User: The target is a bacterial DUF309 domain-containing protein, possibly just one domain of it, and the binder is a nanobody.

Target sequence: MSDIERFIQAVQNEEFAPAHEMLEHDWLEYKKTYRANDDQTAYKKAKALQGLINGTTALALYKKGKIQSYEKVWSTFLKYEHYLNEITLPQHNYFLQAQKLLHIKNKNITS

Starting nanobody: QVQLQESGGGLVQAGGSLRLSCAASGRTSSLSYMGWFRQAPGKEREFVTAIKLDDGTTNYADSVKGRFTISRDNAKNTAYLQMNSLKPEDTAVYYCAGQSIDVVLDADIVNYWGQGTQVTVSS

Modelled complex:
Amino acid sequence: MSDIERFIQAVQNEEFAPAHEMLEHDWLEYKKTYRANDDQTAYKKAKALQGLINGTTALALYKKGKIQSYEKVWSTFLKYEHYLNEITLPQHNYFLQAQKLLHIKNKNITS
Amino acid sequence: QVQLQESGGGLVQAGGSLRLSCAASGRTSSLSYMGWFRQAPGKEREFVTAIKLDDGTTNYADSVKGRFTISRDNAKNTAYLQMNSLKPEDTAVYYCAGQSIDVVLDADIVNYWGQGTQVTVSS
């Protein structure tokens, strides 16, 4: 299974805290690239991954009862998720699935 | 994993100055914020200051504004806290914090903590 498939599986199983680890390697590589080269495509890819990482982290905070921290972090997922429409990642449709899944989980957990 | 190594604490008279350092090692590119919290005896750990590593944006607790200055050296993966006009109420253990999530430093969100360094301000 690819890293994004492992991320989806973790989020589906509501293993929100560890899920971010699946995306960290690619996230850090894109961050390194945009910092080194001012690469705007790498910047957008890094922010798209940051958004997904922040989304799962926010849900973990909510489940711990850290509602104010959840609100801060969830808002950054909302701020960054649009980048998924501006770039193409390997297995891109899975990243769109992960985005949708985070919204579904958020609605179910916080209702 | 990130490791945070703090230095620069000590004993100083009121009105004096100290400079704290926090060197990050390991996967330091994962960090969005670095900063400090402090904890006085019998009190909860409280926010002191933060710096956003990408752009240098700073935030300060009201109690330290105008007296404390945070800075960073990204090449050395190090944050610095210059503490001027120190008061006895600044006495605390100061904990360096590193956070991957790009919101202002928040104790509930912090991923990595330093071991703490004692700052004691005598009257």

What is the site like?

Advisor: It is mostly helical, mixing charged, polar and hydrophobic side chains, and the nanobody meets it mainly through CDR3. Numbering runs sequentially along each chain, without an antibody scheme. All structures and binding effects here are computed, and only experiments could confirm them.

User: What does Ile109Thr do in CDR3?

Advisor: Predicted affinity falls sharply. Ile109 packs against the target's Leu61, Ser69 and Val73, whereas threonine only grazes Leu61 and Val73, and binder Asp102 loses its hydrogen bond to target Asn54. A small polar side chain probably suits this greasy patch poorly.

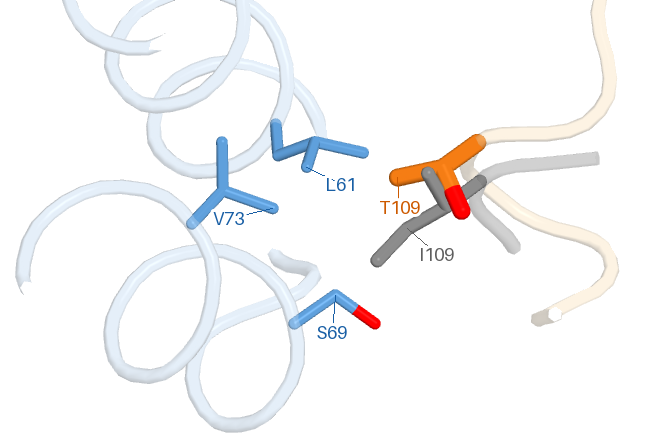
Ile109Thr near Leu61, Ser69 and Val73, with the old side chain gray, the new one orange and target residues blue. In every panel, a dashed line is a polar contact in that particular model; the text goes by what most predictions agree on, which may be fewer bonds.

User: And Asp108Trp next door?

Advisor: Predicted affinity is much lower. Asp108 forms a salt bridge with the target's Lys66 and a hydrogen bond with Ser69. Tryptophan removes the charge and adds bulk, and the variant has no reliable pose.

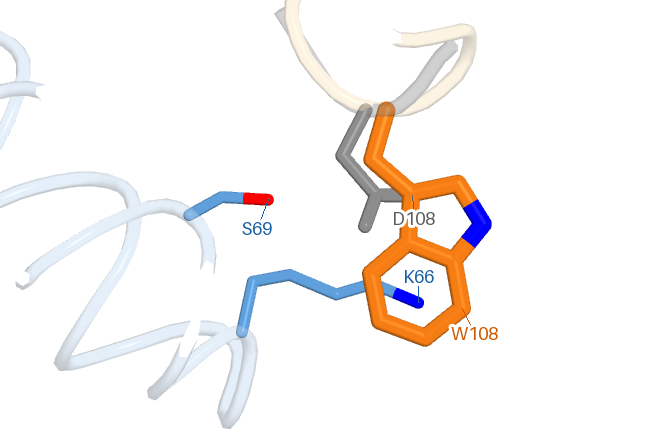
Asp108Trp overlaid on the earlier pose, near target Lys66 and Ser69.

User: How about Leu31Trp in CDR1?

Advisor: It underperforms in silico. Leucine only brushes the target's Lys31, and tryptophan finds no lasting contact. Binder Ser30 also loses its packing on target Leu28, so the ring may disturb the loop.

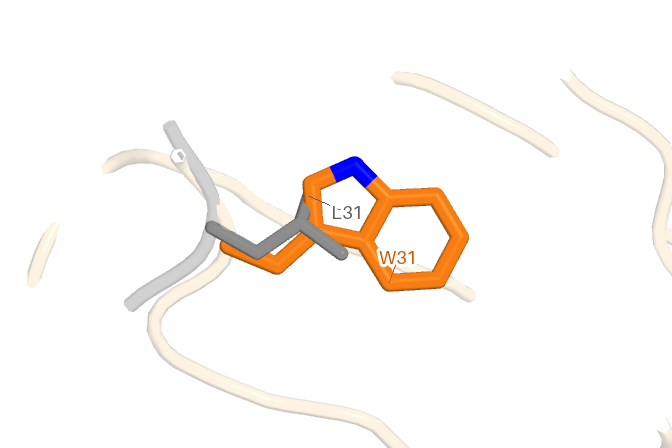
Leu31Trp, with no target residue close enough to draw.

User: What if one step combines Ser30Phe, Ile101Thr and Asp102Ser?

Advisor: Predicted affinity decreases steeply. Originally, Ser30 rests on the target's Trp27 and Leu28, and Ile101 on Asn54, Thr57 and Val73. Asp102 pairs with target Lys47 and hydrogen-bonds to Asn54 and Tyr80. The variant cannot be placed with confidence, and no single edit can be blamed.

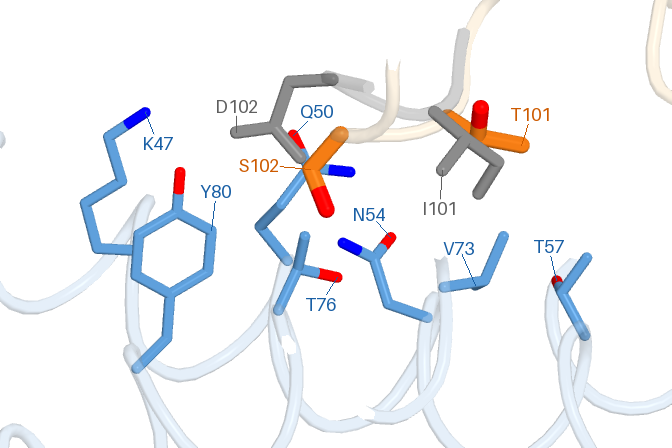
Asp102Ser and Ile101Thr overlaid on the earlier pose, near target Lys47, Asn54, Thr57, Val73 and Tyr80.

User: What about Ser32Ile in CDR1?

Advisor: Predicted affinity rises. Serine hardly reaches the target's Gln50, while isoleucine packs on Trp27. Covering that aromatic ring with a hydrophobic side chain is the likely benefit. Ile32 enters the working design.

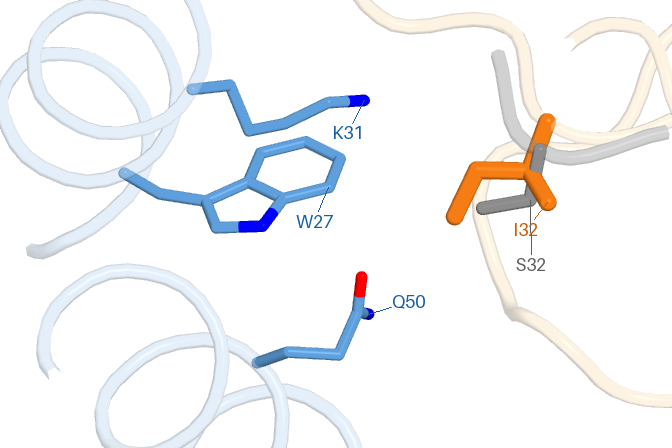
Ser32Ile near target Trp27, Lys31 and Gln50.

User: How do Ser30Leu, Asp54Trp and Asp102Tyr fare together?

Advisor: They underperform badly in silico. In the working design, Ser30 touches the target's Leu28, while Asp54 in CDR2 and Asp102 form salt bridges with target Arg35 and Lys47, respectively. Both acids give way to bulky rings, and no dependable pose emerges, though each edit's share is unknown.

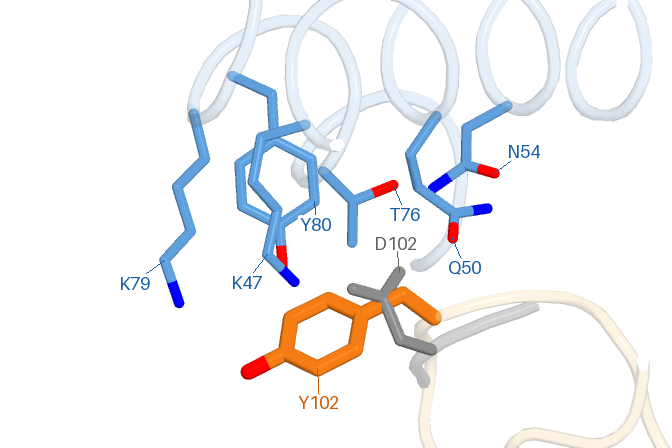
Asp102Tyr overlaid on the earlier pose, near target Lys47, Gln50, Asn54 and Tyr80.

User: And Asp102Trp alone?

Advisor: Predicted affinity falls a long way. Aspartate ties together the target's Lys47, Gln50, Asn54 and Tyr80, and with tryptophan the pose becomes uncertain. This edit isolates the position, suggesting that this polar cluster needs a compact, negatively charged partner.

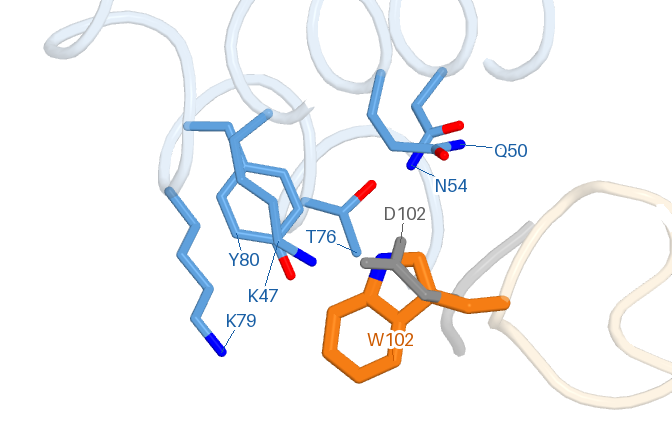
Asp102Trp near target Lys47, Gln50, Asn54 and Tyr80.

User: What happens with Val103Pro in CDR3?

Advisor: There is a large decrease in predicted affinity. Proline packs on the target's Lys72 and Val73 just as valine does, but its neighbors shift. Ile101 leaves target Asn54, while Asp102 swaps its side-chain hydrogen bond there for a backbone one and stops packing on Tyr80. Proline's rigid backbone may distort the loop.

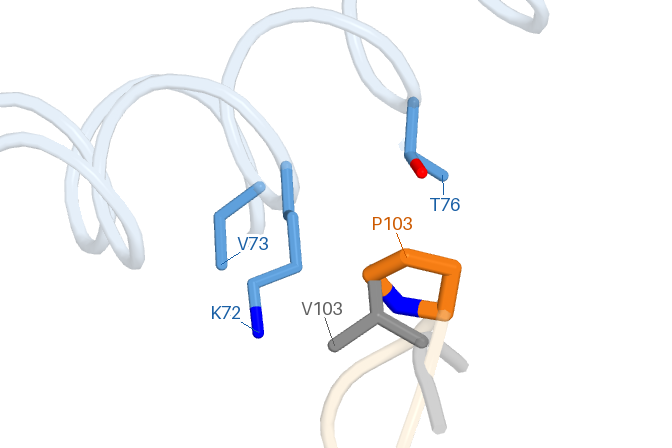
Val103Pro near target Lys72, Val73 and Thr76.

User: What does Ile101Phe do?

Advisor: Predicted affinity is far lower. Isoleucine fits among the target's Asn54, Thr57 and Val73, but phenylalanine retains only Thr57. Binder Ile32 also comes off target Trp27. The ring is hydrophobic too, but apparently the wrong size or shape.

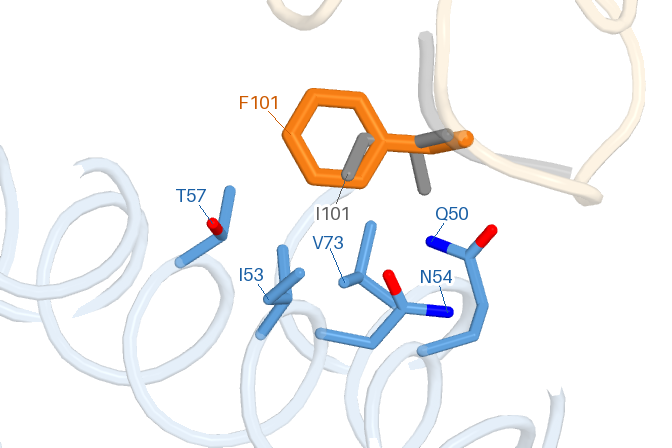
Ile101Phe near target Asn54, Thr57 and Val73.

User: And Ser100Lys beside it?

Advisor: Predicted affinity increases. Serine only skims the target's Trp27 and Gln50. Lysine reaches farther, forming a salt bridge with Glu24 and a hydrogen bond with His20, so length and positive charge both seem useful. The working design now carries Ile32 and Lys100.

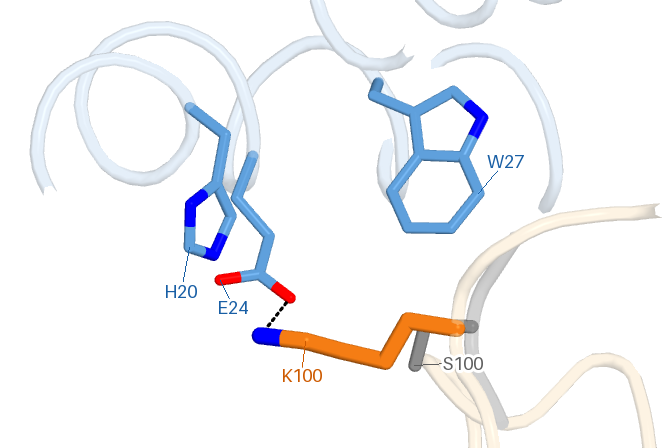
Ser100Lys near target His20, Glu24 and Trp27.

User: How does Arg27Asp fare in CDR1?

Advisor: Predicted affinity is lower. Arginine lies against the target's Leu28, whereas the shorter aspartate makes no stable contact, and binder Lys100 loses its bond to target His20. A negative charge near target Glu24 might also be unwelcome.

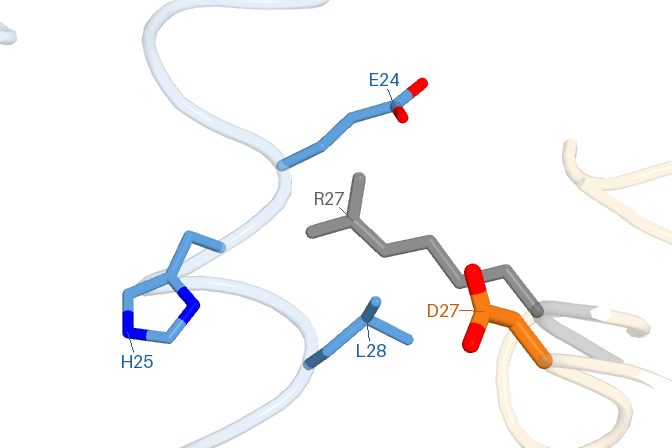
Arg27Asp near target Glu24, His25 and Leu28.

User: What about Ile32Tyr, Asp54Trp and Asp106Phe in one step?

Advisor: The combination underperforms heavily in silico. Tyr32 keeps the target's Trp27 and adds a hydrogen bond to Gln50. Trp54 packs on target Tyr34 and Arg35 but loses the Arg35 salt bridge. Phe106 rests on target Ser69, giving up a hydrogen bond there and a salt bridge to Lys72. The new packing seemingly cannot offset the losses, but the edits' effects are entangled.

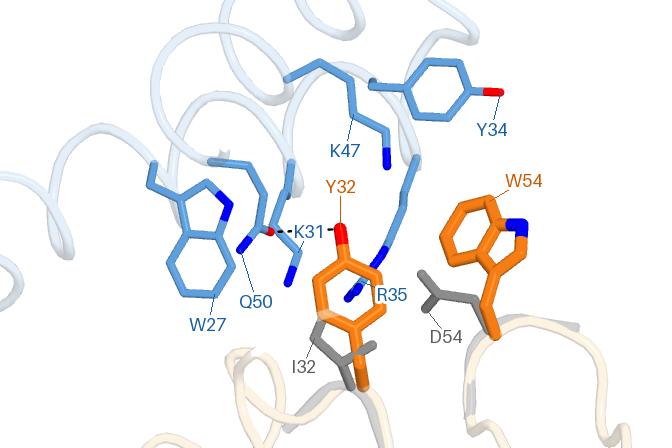
Ile32Tyr and Asp54Trp near target Trp27, Tyr34, Arg35 and Gln50.

User: And Ser29Leu with Asp106Leu and Ile109Val?

Advisor: This set outperforms the working design in silico. Leu29 keeps serine's backbone hydrogen bond to the target's Lys31 and adds packing on Leu28, Lys31, Lys32 and Arg35, whose long side chains offer hydrocarbon surface. Leu106 trades aspartate's polar bonds for packing on target Ser69 and Lys72, while Val109 keeps only Leu61. Elsewhere, binder Ile32 gains target Gln50, and Lys100 loses His20. Leu29's broader contact may contribute, but it is not isolated. All three edits are carried forward.

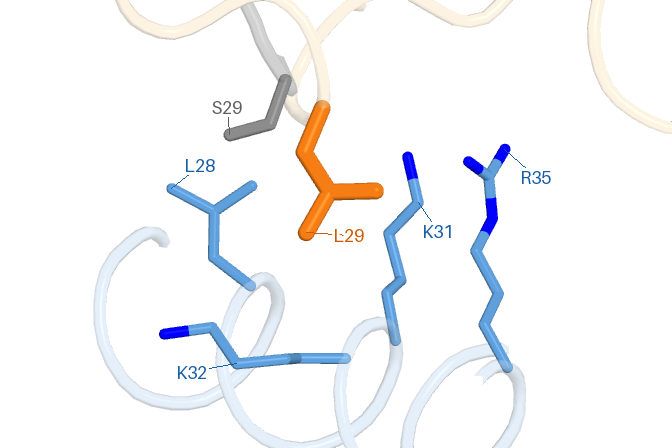
Ser29Leu near target Leu28, Lys31, Lys32 and Arg35.

User: What does Ile32Tyr do by itself?

Advisor: Predicted affinity decreases greatly. Isoleucine packs on the target's Trp27 and Gln50, whereas tyrosine hydrogen-bonds to Lys47 and Gln50 and leaves Trp27. Polar bonds seem a poor substitute for compact hydrophobic packing here.

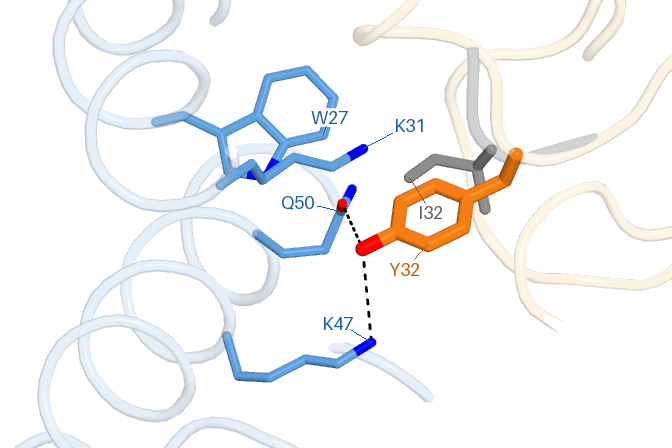
Ile32Tyr near target Trp27, Lys47 and Gln50.

User: How about Leu29Ser, Ile32Asn and Lys100Tyr together?

Advisor: Predicted affinity falls. Ser29 makes backbone hydrogen bonds to the target's Lys31 and Arg35 but packs only on Lys32. Asn32 exchanges its packing for hydrogen bonds to target Lys31, Arg35 and Gln50. Tyr100 reaches target His20, Trp27 and Ile53 but forfeits the Glu24 salt bridge. Any of these trades could be responsible.

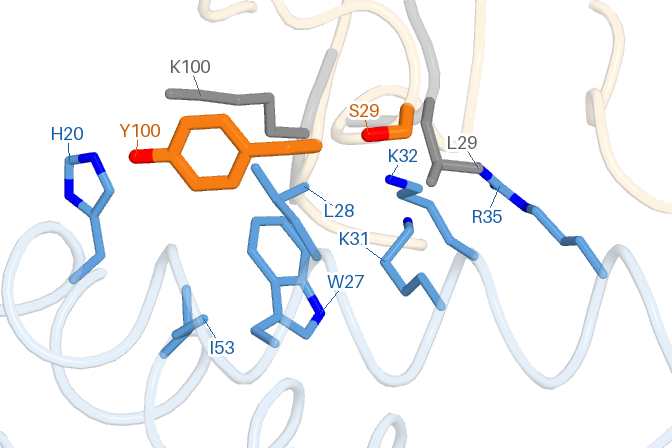
Leu29Ser and Lys100Tyr near target His20, Trp27, Lys31, Lys32 and Ile53.

User: What happens with Lys52Ile in CDR2?

Advisor: Predicted affinity is much lower. Lys52 sits near the target's Lys47, and isoleucine removes that like-charge pairing without making a steady contact of its own. Relieving repulsion would ordinarily help, so these contacts don't explain the result. Binder Ile32 does lose target Trp27 and Gln50, which may indicate an indirect effect.

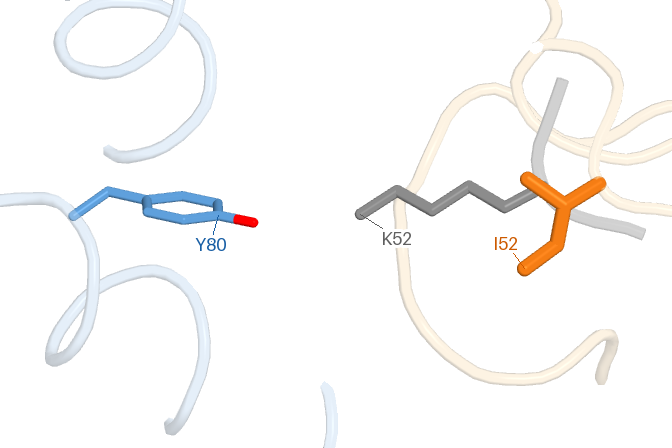
Lys52Ile near target Tyr80.

User: And Val109Pro?

Advisor: Predicted affinity falls steeply. Valine packs on the target's Leu61, while proline loses it and only brushes Ser69 and Val73. As with threonine, weaker contact with Leu61 is a plausible cause, and proline may also strain the loop.

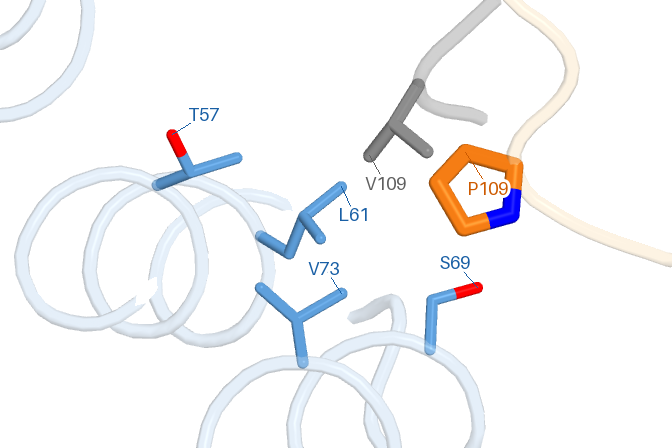
Val109Pro near target Leu61, Ser69 and Val73.

User: What about Val103Phe?

Advisor: It underperforms by a wide margin in silico. Valine sits on the target's Lys72 and Val73, but phenylalanine shifts to Lys72 and Thr76. Binder Asp102 loses its backbone hydrogen bonds to target Asn54 and Thr76. Like proline, the ring appears to unsettle that neighbor.

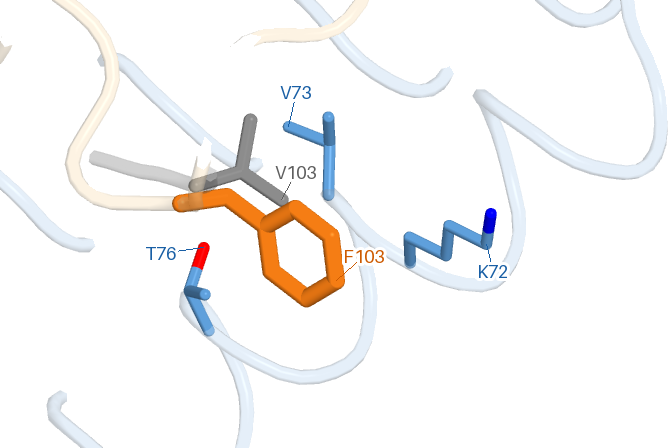
Val103Phe near target Lys72, Val73 and Thr76.

User: Which design comes out best overall?

Advisor: The one carrying Ser29Leu, Ser32Ile, Ser100Lys, Asp106Leu and Ile109Val. Its predicted affinity is far higher than the starting nanobody's, and its interface is modelled with confidence.

Final sequence: QVQLQESGGGLVQAGGSLRLSCAASGRTLSLIYMGWFRQAPGKEREFVTAIKLDDGTTNYADSVKGRFTISRDNAKNTAYLQMNSLKPEDTAVYYCAGQKIDVVLLADVVNYWGQGTQVTVSS

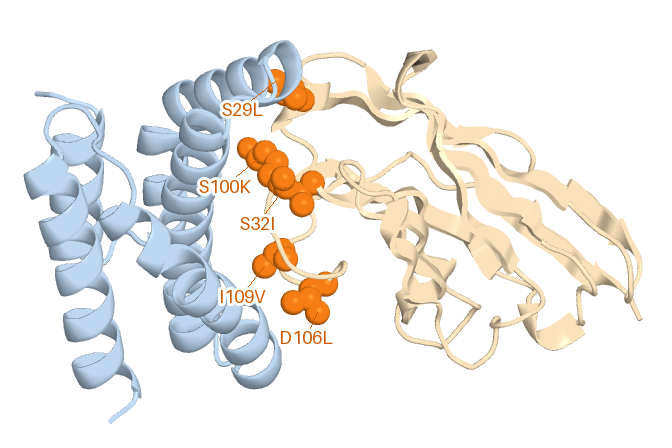
The final complex, with the target pale blue, the binder pale orange and side chains that differ from the start as orange spheres.

User: So what does this target want from a binder?

Advisor: The predictions favor a CDR3 that mixes well-placed charges with modest hydrophobic side chains. Lys100 pairs with the target's Glu24, Asp102 with Lys47 and its polar neighbors, and Asp108 with Lys66. Among these, Ile101 fits target Thr57 and Val73, Val103 covers Lys72 and Val73, and isoleucine or valine at 109 meets Leu61.

In CDR1, they favor Ile32 against target Trp27, and keeping Arg27 and Leu31. Leucines at binder positions 29 and 106 suit the modelled interface, though they and Val109 are supported only as a group. Lys52 is worth retaining despite the nearby like charge.

The predictions disfavor aromatic rings at binder positions 31, 32, 101, 102, 103 and 108, proline at 103 or 109, and threonine at 109. Extra bulk or hydrogen bonds tend to be a poor trade when they displace the packing and charge pairs already in place.